# Reading an antibody interface on a Roadblock/LAMTOR2 domain

A helix-borne lysine, with a hydrocarbon stem for packing and a charged tip for hydrogen bonding, gave this site its mixed character. The target was a Roadblock/LAMTOR2 domain-containing protein from Chloroflexota, and the binder was an antibody Fv. All structures and binding effects here were computed rather than measured, and may be mistaken.

Target: MQPIALTPELVARAGKHIAAALRRNPGIDAAALCALNGQVLWASDPAFERAAPSIARIGIMSLKLWVKVRSGKLDRIGLVTGEGTVDIIFVPPIGSVLVASGRDAGTGWLENEPLALLEALGLSMRSPLVSPNGRP

Starting design: VH: QVQLVQSGAEVKKPGASVKVSCKASGYTFTSYAINWMRQAPGQGLEWMGWINSGNGDTTYADKFQGRVTFTLDTSISTAYMELSRLRSDDTAVYYCARGDPGGSATGLDYWGQGTLVTVSS VL: DVVMTQSPLSLPVTLGQPASISCRSSQSLKIHGGINLLHWYLQKPGQSPQLLIYLAFYRQSGVPDRFSGSGSGTDFTLKISRVEAEDVGVYYCMQSLEDTDTFGQGTKLEIK

Structure prediction before any mutation:
Amino acid sequence: MQPIALTPELVARAGKHIAAALRRNPGIDAAALCALNGQVLWASDPAFERAAPSIARIGIMSLKLWVKVRSGKLDRIGLVTGEGTVDIIFVPPIGSVLVASGRDAGTGWLENEPLALLEALGLSMRSPLVSPNGRP
Amino acid sequence: QVQLVQSGAEVKKPGASVKVSCKASGYTFTSYAINWMRQAPGQGLEWMGWINSGNGDTTYADKFQGRVTFTLDTSISTAYMELSRLRSDDTAVYYCARGDPGGSATGLDYWGQGTLVTVSS
Amino acid sequence: DVVMTQSPLSLPVTLGQPASISCRSSQSLKIHGGINLLHWYLQKPGQSPQLLIYLAFYRQSGVPDRFSGSGSGTDFTLKISRVEAEDVGVYYCMQSLEDTDTFGQGTKLEIK
Repeated sequence: MQPIALTPELVARAGKHIAAALRRNPGIDAAALCALNGQVLWASDPAFERAAPSIARIGIMSLKLWVKVRSGKLDRIGLVTGEGTVDIIFVPPIGSVLVASGRDAGTGWLENEPLALLEALGLSMRSPLVSPNGRP
Repeated sequence: QVQLVQSGAEVKKPGASVKVSCKASGYTFTSYAINWMRQAPGQGLEWMGWINSGNGDTTYADKFQGRVTFTLDTSISTAYMELSRLRSDDTAVYYCARGDPGGSATGLDYWGQGTLVTVSS
Repeated sequence: DVVMTQSPLSLPVTLGQPASISCRSSQSLKIHGGINLLHWYLQKPGQSPQLLIYLAFYRQSGVPDRFSGSGSGTDFTLKISRVEAEDVGVYYCMQSLEDTDTFGQGTKLEIK
């Protein structure tokens, strides 16, 4: 399946969706949507806009390493500390990575966020996932 | 603006060595890698290897192992490629290019202008 | 090493017409469902190569939307929907799956 190119209009819609999600989830302080190469498409604030590219690059490097260690799917990376989390969530159908930072980020919310984001962009979902992460 | 500027053309005799520099600007040099390629006249691109600009780790293509050395001077954001025991078939344009810290997982997004190295008697 | 094979090696095209370049790898470049470690470059006459498409599908910043990439696993295609004069040059695919990179042989695109 070919990924969907994000137009400026689709980026704006994604940003509104993510901003609304942040307001509903106070344990998440900041988020950004990046291209898979780390280019920031949208960010919740200027400080996180500066940090997001490096966080996104960790994601793509980790995917490459994961193939060498194990075969299969890596949909998400979480860096958990006593001071909070940094989450990296792949959204390959739109060529993107969602990155988020927060003290008590809810992993359950972030697990479903790729699907919710795609639905907010009007992408049709007839099976468990658009991306081939293997969950039935 | 990300920019990679390479040293000037070189003429060498067989058996000599050449050292090409690649000066980076417009980004945090130590957060990326520098890849090296060459292109013989009228031929395609050939990857020679890469160096992590943060920690100095290197990977060399098998063909060049033992003849090529990558080094850094991070104080001036510069990478170097030295190729020894030159042969006439080492005549090529040599390029540096920026990659991610793990090498080139998202491709090579910025390239230097190239350095012609001519090896002749 | 992963062997990268391009076709055609020479591609004369009428201005304004579509063009298609194929790249095949000796092993799968797929690391995730939508992520393939395959990149496309254009080297215009007298210039350094420039990145066009990274990870098989994604246009580098500044690349016109008439360029698109497709494929997965071992078979990849670069398409130009309407060839323009500035598209002349040699196109290379490159794999970055292994610790070593390899390029295809190049496809020379010319206006006929």

Binder residues are labelled VH or VL and numbered sequentially along each chain, not by an antibody scheme. The lysine, target Lys64, shared a helical face with Ile60, Met61, Leu63 and Val67, while target loops supplied Pro3, Leu36, Asn37 and Lys73. Each variant was built on and compared with the working design, the best one up to that point.

## CDR-H3 and the CDR-L2 region

VH P101Q replaced a CDR-H3 proline that rested against target Met61. The variant was predicted to perform like the working design and was not kept. The glutamine only grazed target Ile58 and Met61, and VL Tyr58 lost its hydrogen bond to the backbone of target Pro92. The proline ring appeared dispensable.

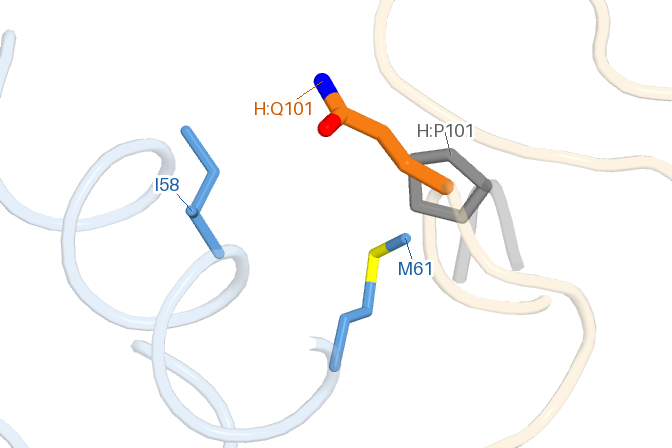
VH P101Q near target Ile58 and Met61, with the old side chain gray, the new one orange and target residues blue. In every panel, a dashed line is a polar contact in that particular model; the text follows the consensus of the predictions, so the two can differ.

VL F57T and VL L97K came together. The phenylalanine, in CDR-L2, had lain against target Gln2 and Pro3, while the CDR-L3 leucine had brushed target Lys64 and Lys68. The modelled complex bound less tightly than the working design. No reliable structure emerged; a new lysine near target lysines might have been repelled, but neither substitution was tested alone.

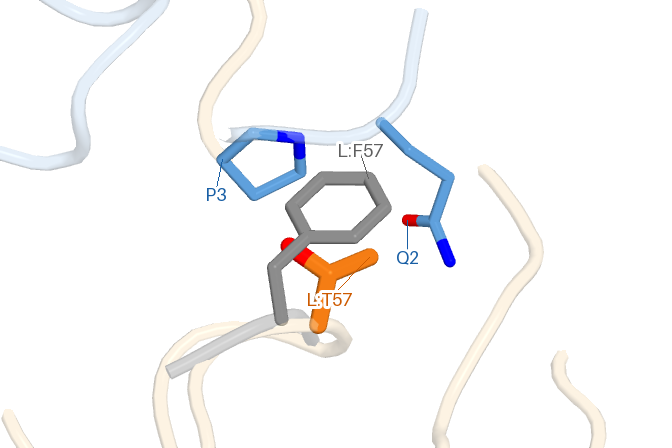
VL F57T beside target Gln2 and Pro3.

VL F57A cut the side chain touching target Gln2 and Pro3 down to a methyl group. The prediction classed it as affinity-neutral, and it was set aside. Alanine still reached target Pro3, VL Ile35 gained contact with target Pro92, and VL Tyr54 lost its hydrogen bond to target Asn37. The aromatic ring apparently added little overall.

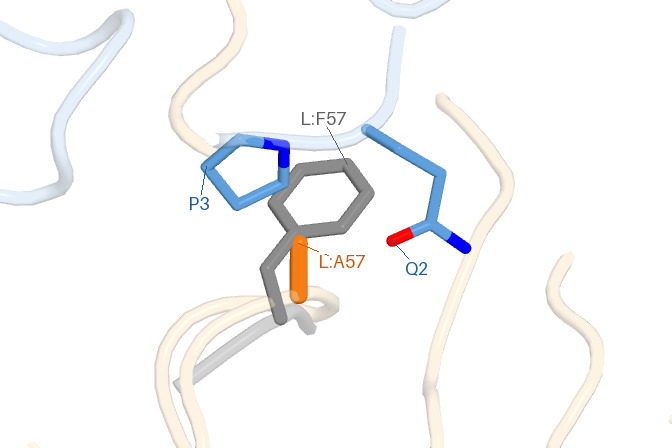
VL F57A beside target Gln2 and Pro3.

VH T106S removed a methyl group from a CDR-H3 threonine that contacted target Asn37 and Ile60. This binder was predicted to underperform the working design by a wide margin, and it could not be placed with confidence. Since serine retained the hydroxyl, the methyl probably mattered, either for packing or for steadying the loop.

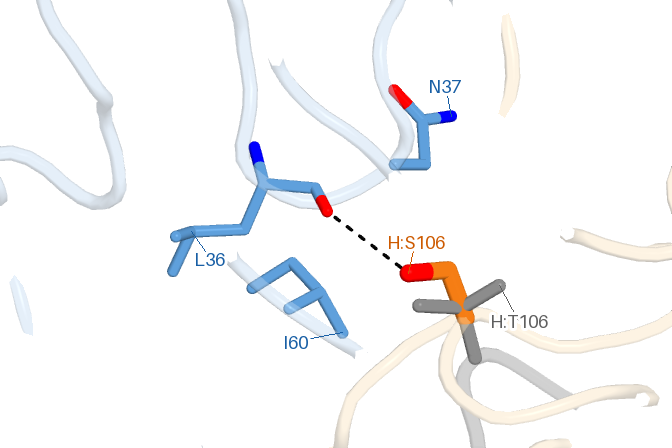
VH T106S with target Leu36, Asn37 and Ile60.

VL Y54H changed a framework tyrosine just before CDR-L2 that both leaned on target Asn37 and hydrogen-bonded to it. The complex was computed to bind far less tightly, and its geometry was uncertain. Histidine, shorter and more polar, may have been unable to reproduce the reach and packing of tyrosine.

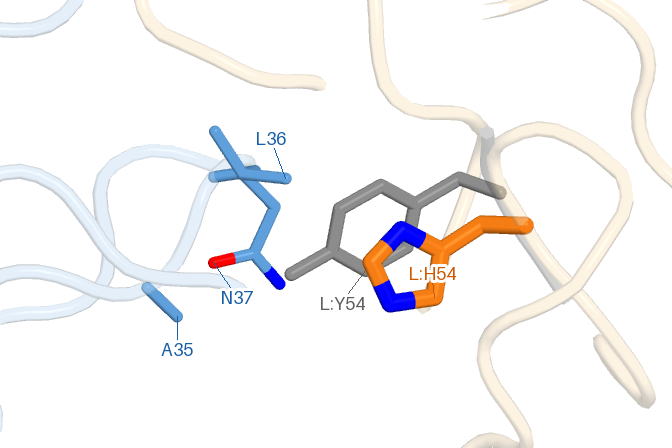
VL Y54H with target Ala35, Leu36 and Asn37.

VL F57Y added a hydroxyl to the ring lying against target Gln2 and Pro3. Its predicted effect on affinity was neutral, so the working design stayed unchanged. Tyrosine preserved those contacts, and the backbone of VL Gly69 gained a hydrogen bond to target Gln2. The position seemed to have room for a hydroxyl without rewarding it.

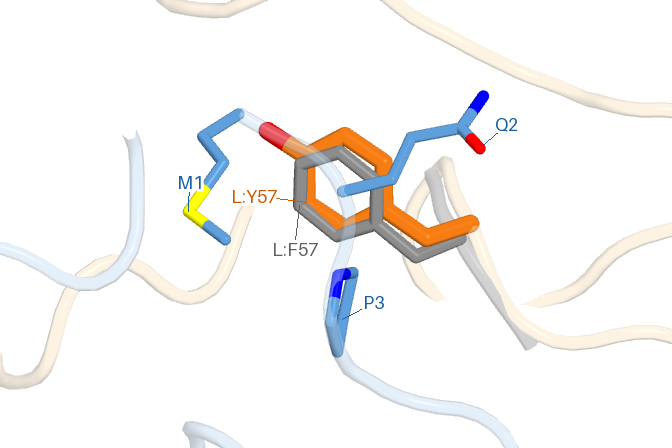
VL F57Y with target Met1, Gln2 and Pro3.

VL F57T was next paired with VL S61N, replacing the ring on target Gln2 and Pro3 and a CDR-L2 serine that scarcely reached target Gln39. In the calculation, the binder underperformed the working design, with no dependable structure to explain why. Threonine was common to both unfavorable pairs, which cast suspicion on it without isolating its effect.

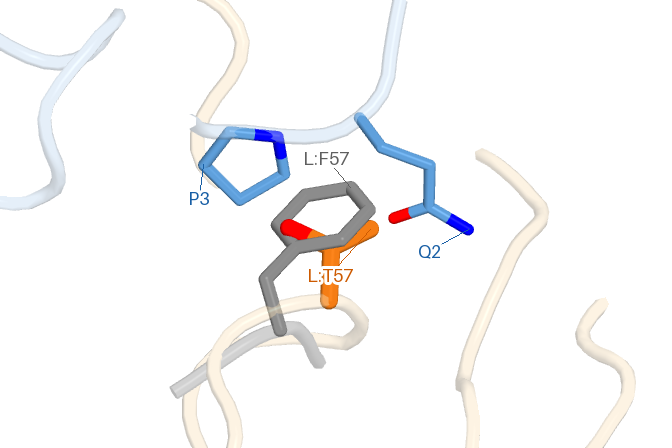
VL F57T, from the pairing with VL S61N, beside target Gln2 and Pro3.

## The edges of the site

VH P101Q returned alongside VL G33P. The VH proline had contacted target Met61, whereas the CDR-L1 glycine had no consistent partner on the target. The complex was predicted to bind far more tightly, and this variant became the working design. VH Gln101 lay against target Met61, VL Pro33 met target Lys73, and VL Ile31 gained contact with target Lys64. Because P101Q alone had made little difference, the gain probably depended on G33P, by itself or in combination. Proline restricts a backbone that glycine leaves flexible, so it may have held CDR-L1 in a useful shape while adding packing surface.

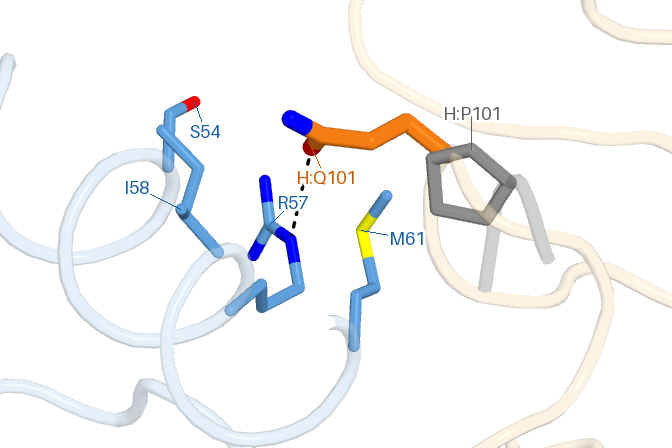
VH P101Q with target Ser54, Arg57, Ile58 and Met61.

VL F57L replaced a phenylalanine that, in this new background, touched only target Pro3. The prediction classed it as affinity-enhancing, and it too was carried forward. Leucine kept that contact, while VL Tyr54 gained packing against target Leu36. A compact hydrophobic side chain may have let the neighboring residues settle while offering more surface than alanine, although the other substitutions here had been made in the earlier background.

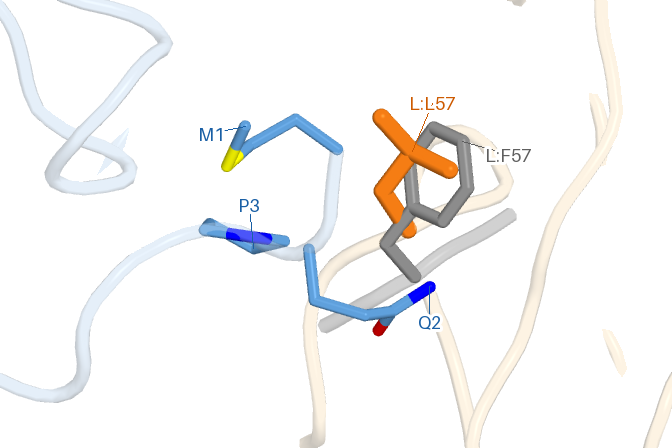
VL F57L with target Met1, Gln2 and Pro3.

## CDR-L1 and the helical face

VL I35W and VL L37G altered CDR-L1 together. The isoleucine had nestled among target Leu36, Ile60, Phe90 and Pro92, and the leucine had lain along target Lys64. The binder was predicted to fall far short of the working design, and no trustworthy arrangement was obtained. Tryptophan might have crowded the hydrophobic patch, and glycine might have loosened the loop, but their effects could not be separated.

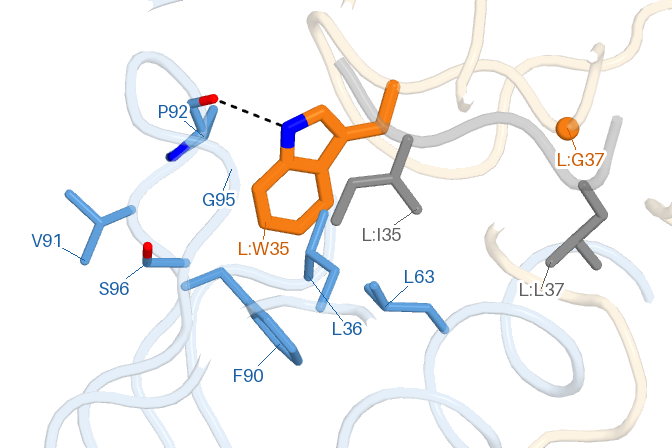
VL I35W and VL L37G with target residues including Leu36, Leu63, Phe90 and Pro92.

VL I31M exchanged a branched side chain, in contact with target Leu63, Lys64 and Val67, for an unbranched one. The modelled complex bound less tightly than the working design. Methionine retained target Leu63 and Val67 but lost Lys64, and VL His32 left target Phe90. New hydrogen bonds, from VH Tyr32 to target Arg57 and from VL His32 to target Asp75, evidently did not compensate. The compact shape of isoleucine probably suited the helix better.

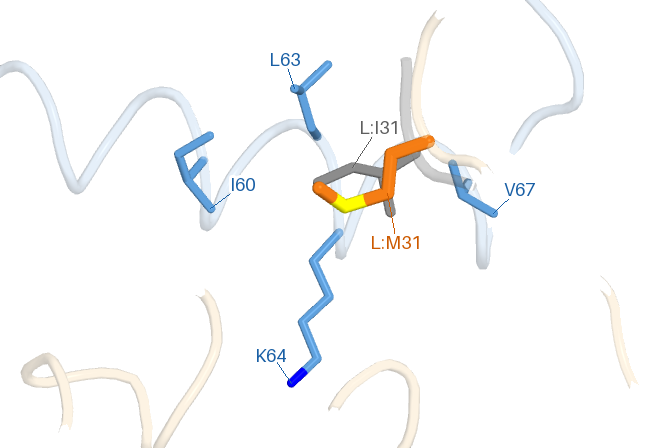
VL I31M with target Ile60, Leu63, Lys64 and Val67.

VL L37F put an aromatic ring in place of the leucine on target Lys64. It was computed to be affinity-reducing. Phenylalanine reached target Leu63 as well as Lys64, but amid other rearrangements VL His32 lost target Leu63 and Phe90, and VL Ile35 lost target Ile60. The ring seemed to gain contact at its neighbors' expense.

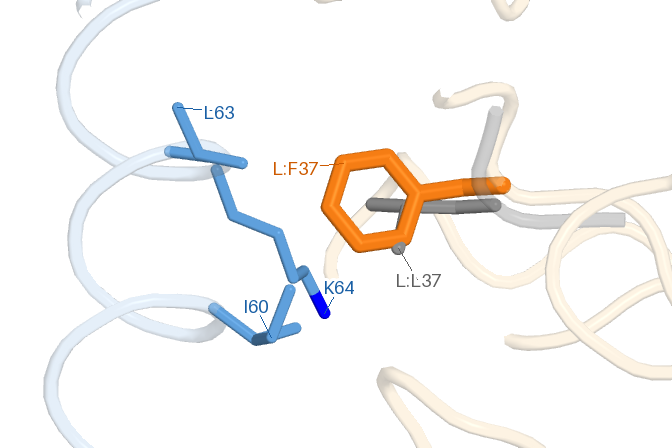
VL L37F with target Ile60, Leu63 and Lys64.

VL I31W enlarged the side chain facing target Leu63, Lys64 and Val67. This binder was predicted to perform far below the working design. Tryptophan kept those partners, and hydrogen bonds appeared elsewhere, yet VL Ile35 lost target Leu36 and Ile60, and VL His32 lost target Phe90. As with methionine, a different shape here probably disturbed the seating of the loop.

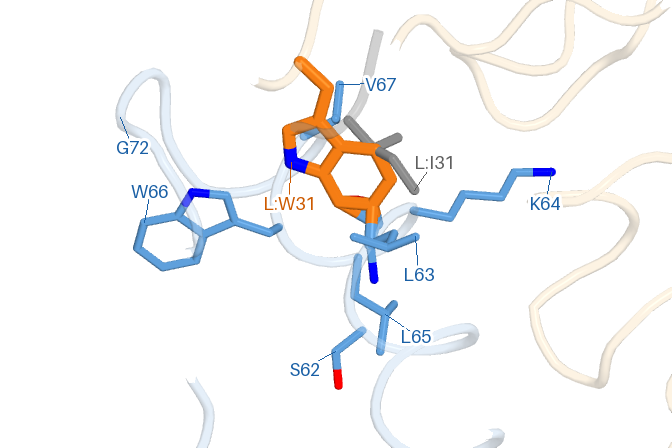
VL I31W with target residues including Leu63, Lys64 and Val67.

## The flanking target loops

VH G102L was combined with VL H32R. The CDR-H3 glycine had only skimmed target Met61, while the histidine had sat against target Leu63, Lys73 and Phe90. Predicted binding was far weaker than for the working design. The leucine reached target Met61 and Leu65, and the arginine formed a salt bridge with target Asp75 and a hydrogen bond to the backbone of target Leu74. However, its positive charge lay close to target Lys73, and VL Ile35 lost target Phe90 and Pro92. Repulsion or displaced packing may have outweighed the gains, though neither substitution could be blamed alone.

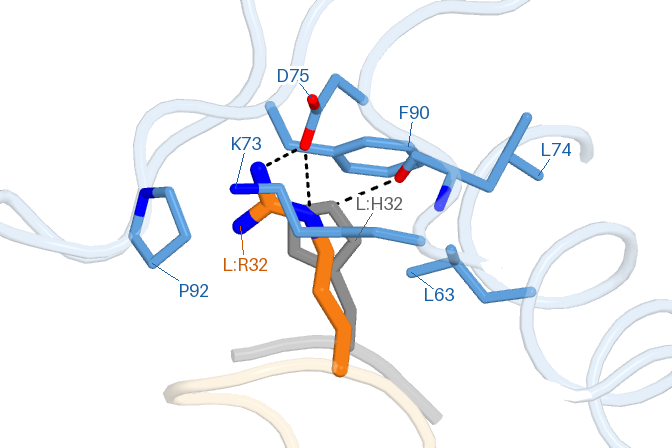
VL H32R with target Leu63, Lys73, Leu74, Asp75, Phe90 and Pro92.

VL Y54T shortened the framework tyrosine that now covered target Leu36 and Asn37. The prediction classed it as affinity-reducing. Threonine touched only Asn37; VH Thr106 lost that same target residue, and VL Ile35 lost target Phe90 and Pro92, although the VL Arg59 backbone gained a hydrogen bond to target Asn37. Taken with the histidine variant, this suggested that the full tyrosine side chain fitted this loop better than smaller polar ones.

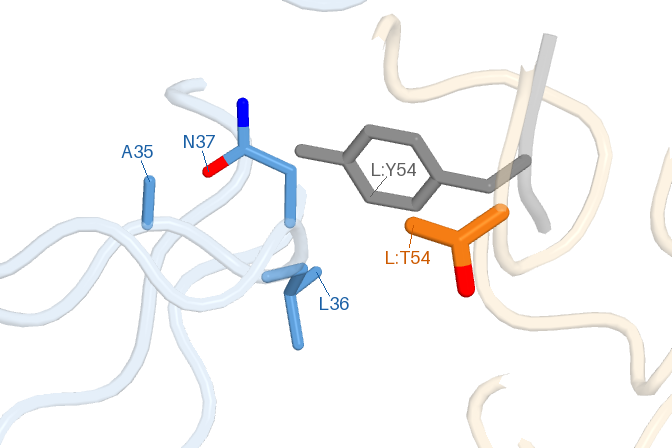
VL Y54T with target Ala35, Leu36 and Asn37.

## The interface as a whole

The best design carried VH P101Q, VL G33P and VL F57L. It was predicted to bind far better than the starting design, and its interface was modelled with confidence.

Final design: VH: QVQLVQSGAEVKKPGASVKVSCKASGYTFTSYAINWMRQAPGQGLEWMGWINSGNGDTTYADKFQGRVTFTLDTSISTAYMELSRLRSDDTAVYYCARGDQGGSATGLDYWGQGTLVTVSS VL: DVVMTQSPLSLPVTLGQPASISCRSSQSLKIHPGINLLHWYLQKPGQSPQLLIYLALYRQSGVPDRFSGSGSGTDFTLKISRVEAEDVGVYYCMQSLEDTDTFGQGTKLEIK

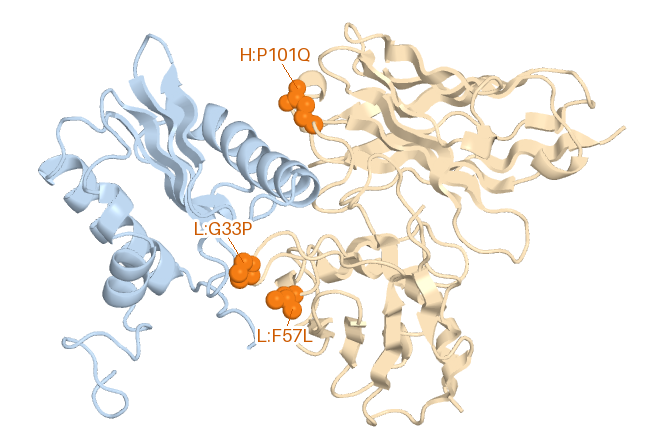
The final complex, with the target pale blue, the binder pale orange and the side chains from VH P101Q, VL G33P and VL F57L as orange spheres.

The predictions favored an interface carried mainly by VL, with medium-sized hydrophobic side chains in CDR-L1: VL Ile31 and VL Leu37 around target Lys64, and VL Ile35 among target Leu36, Ile60, Phe90 and Pro92. Beside target Lys73, the preferred design had VL His32 and VL Pro33. At target Asn37, the models preferred the long aromatic VL Tyr54 and the branched VH Thr106. VL position 57, at target Pro3, was more tolerant, with leucine favored. VL Tyr58 on the target loops and a salt bridge from VL Glu98 to target Lys68 also featured, though neither was varied.

The predictions argued against shrinking VL Tyr54 or VH Thr106, against longer or bulkier replacements for VL Ile31 and VL Leu37, and, more tentatively, against positive charge near the target's lysines. Extra hydrogen bonds did not rescue variants in which CDR-L1 lost its modelled hydrophobic fit.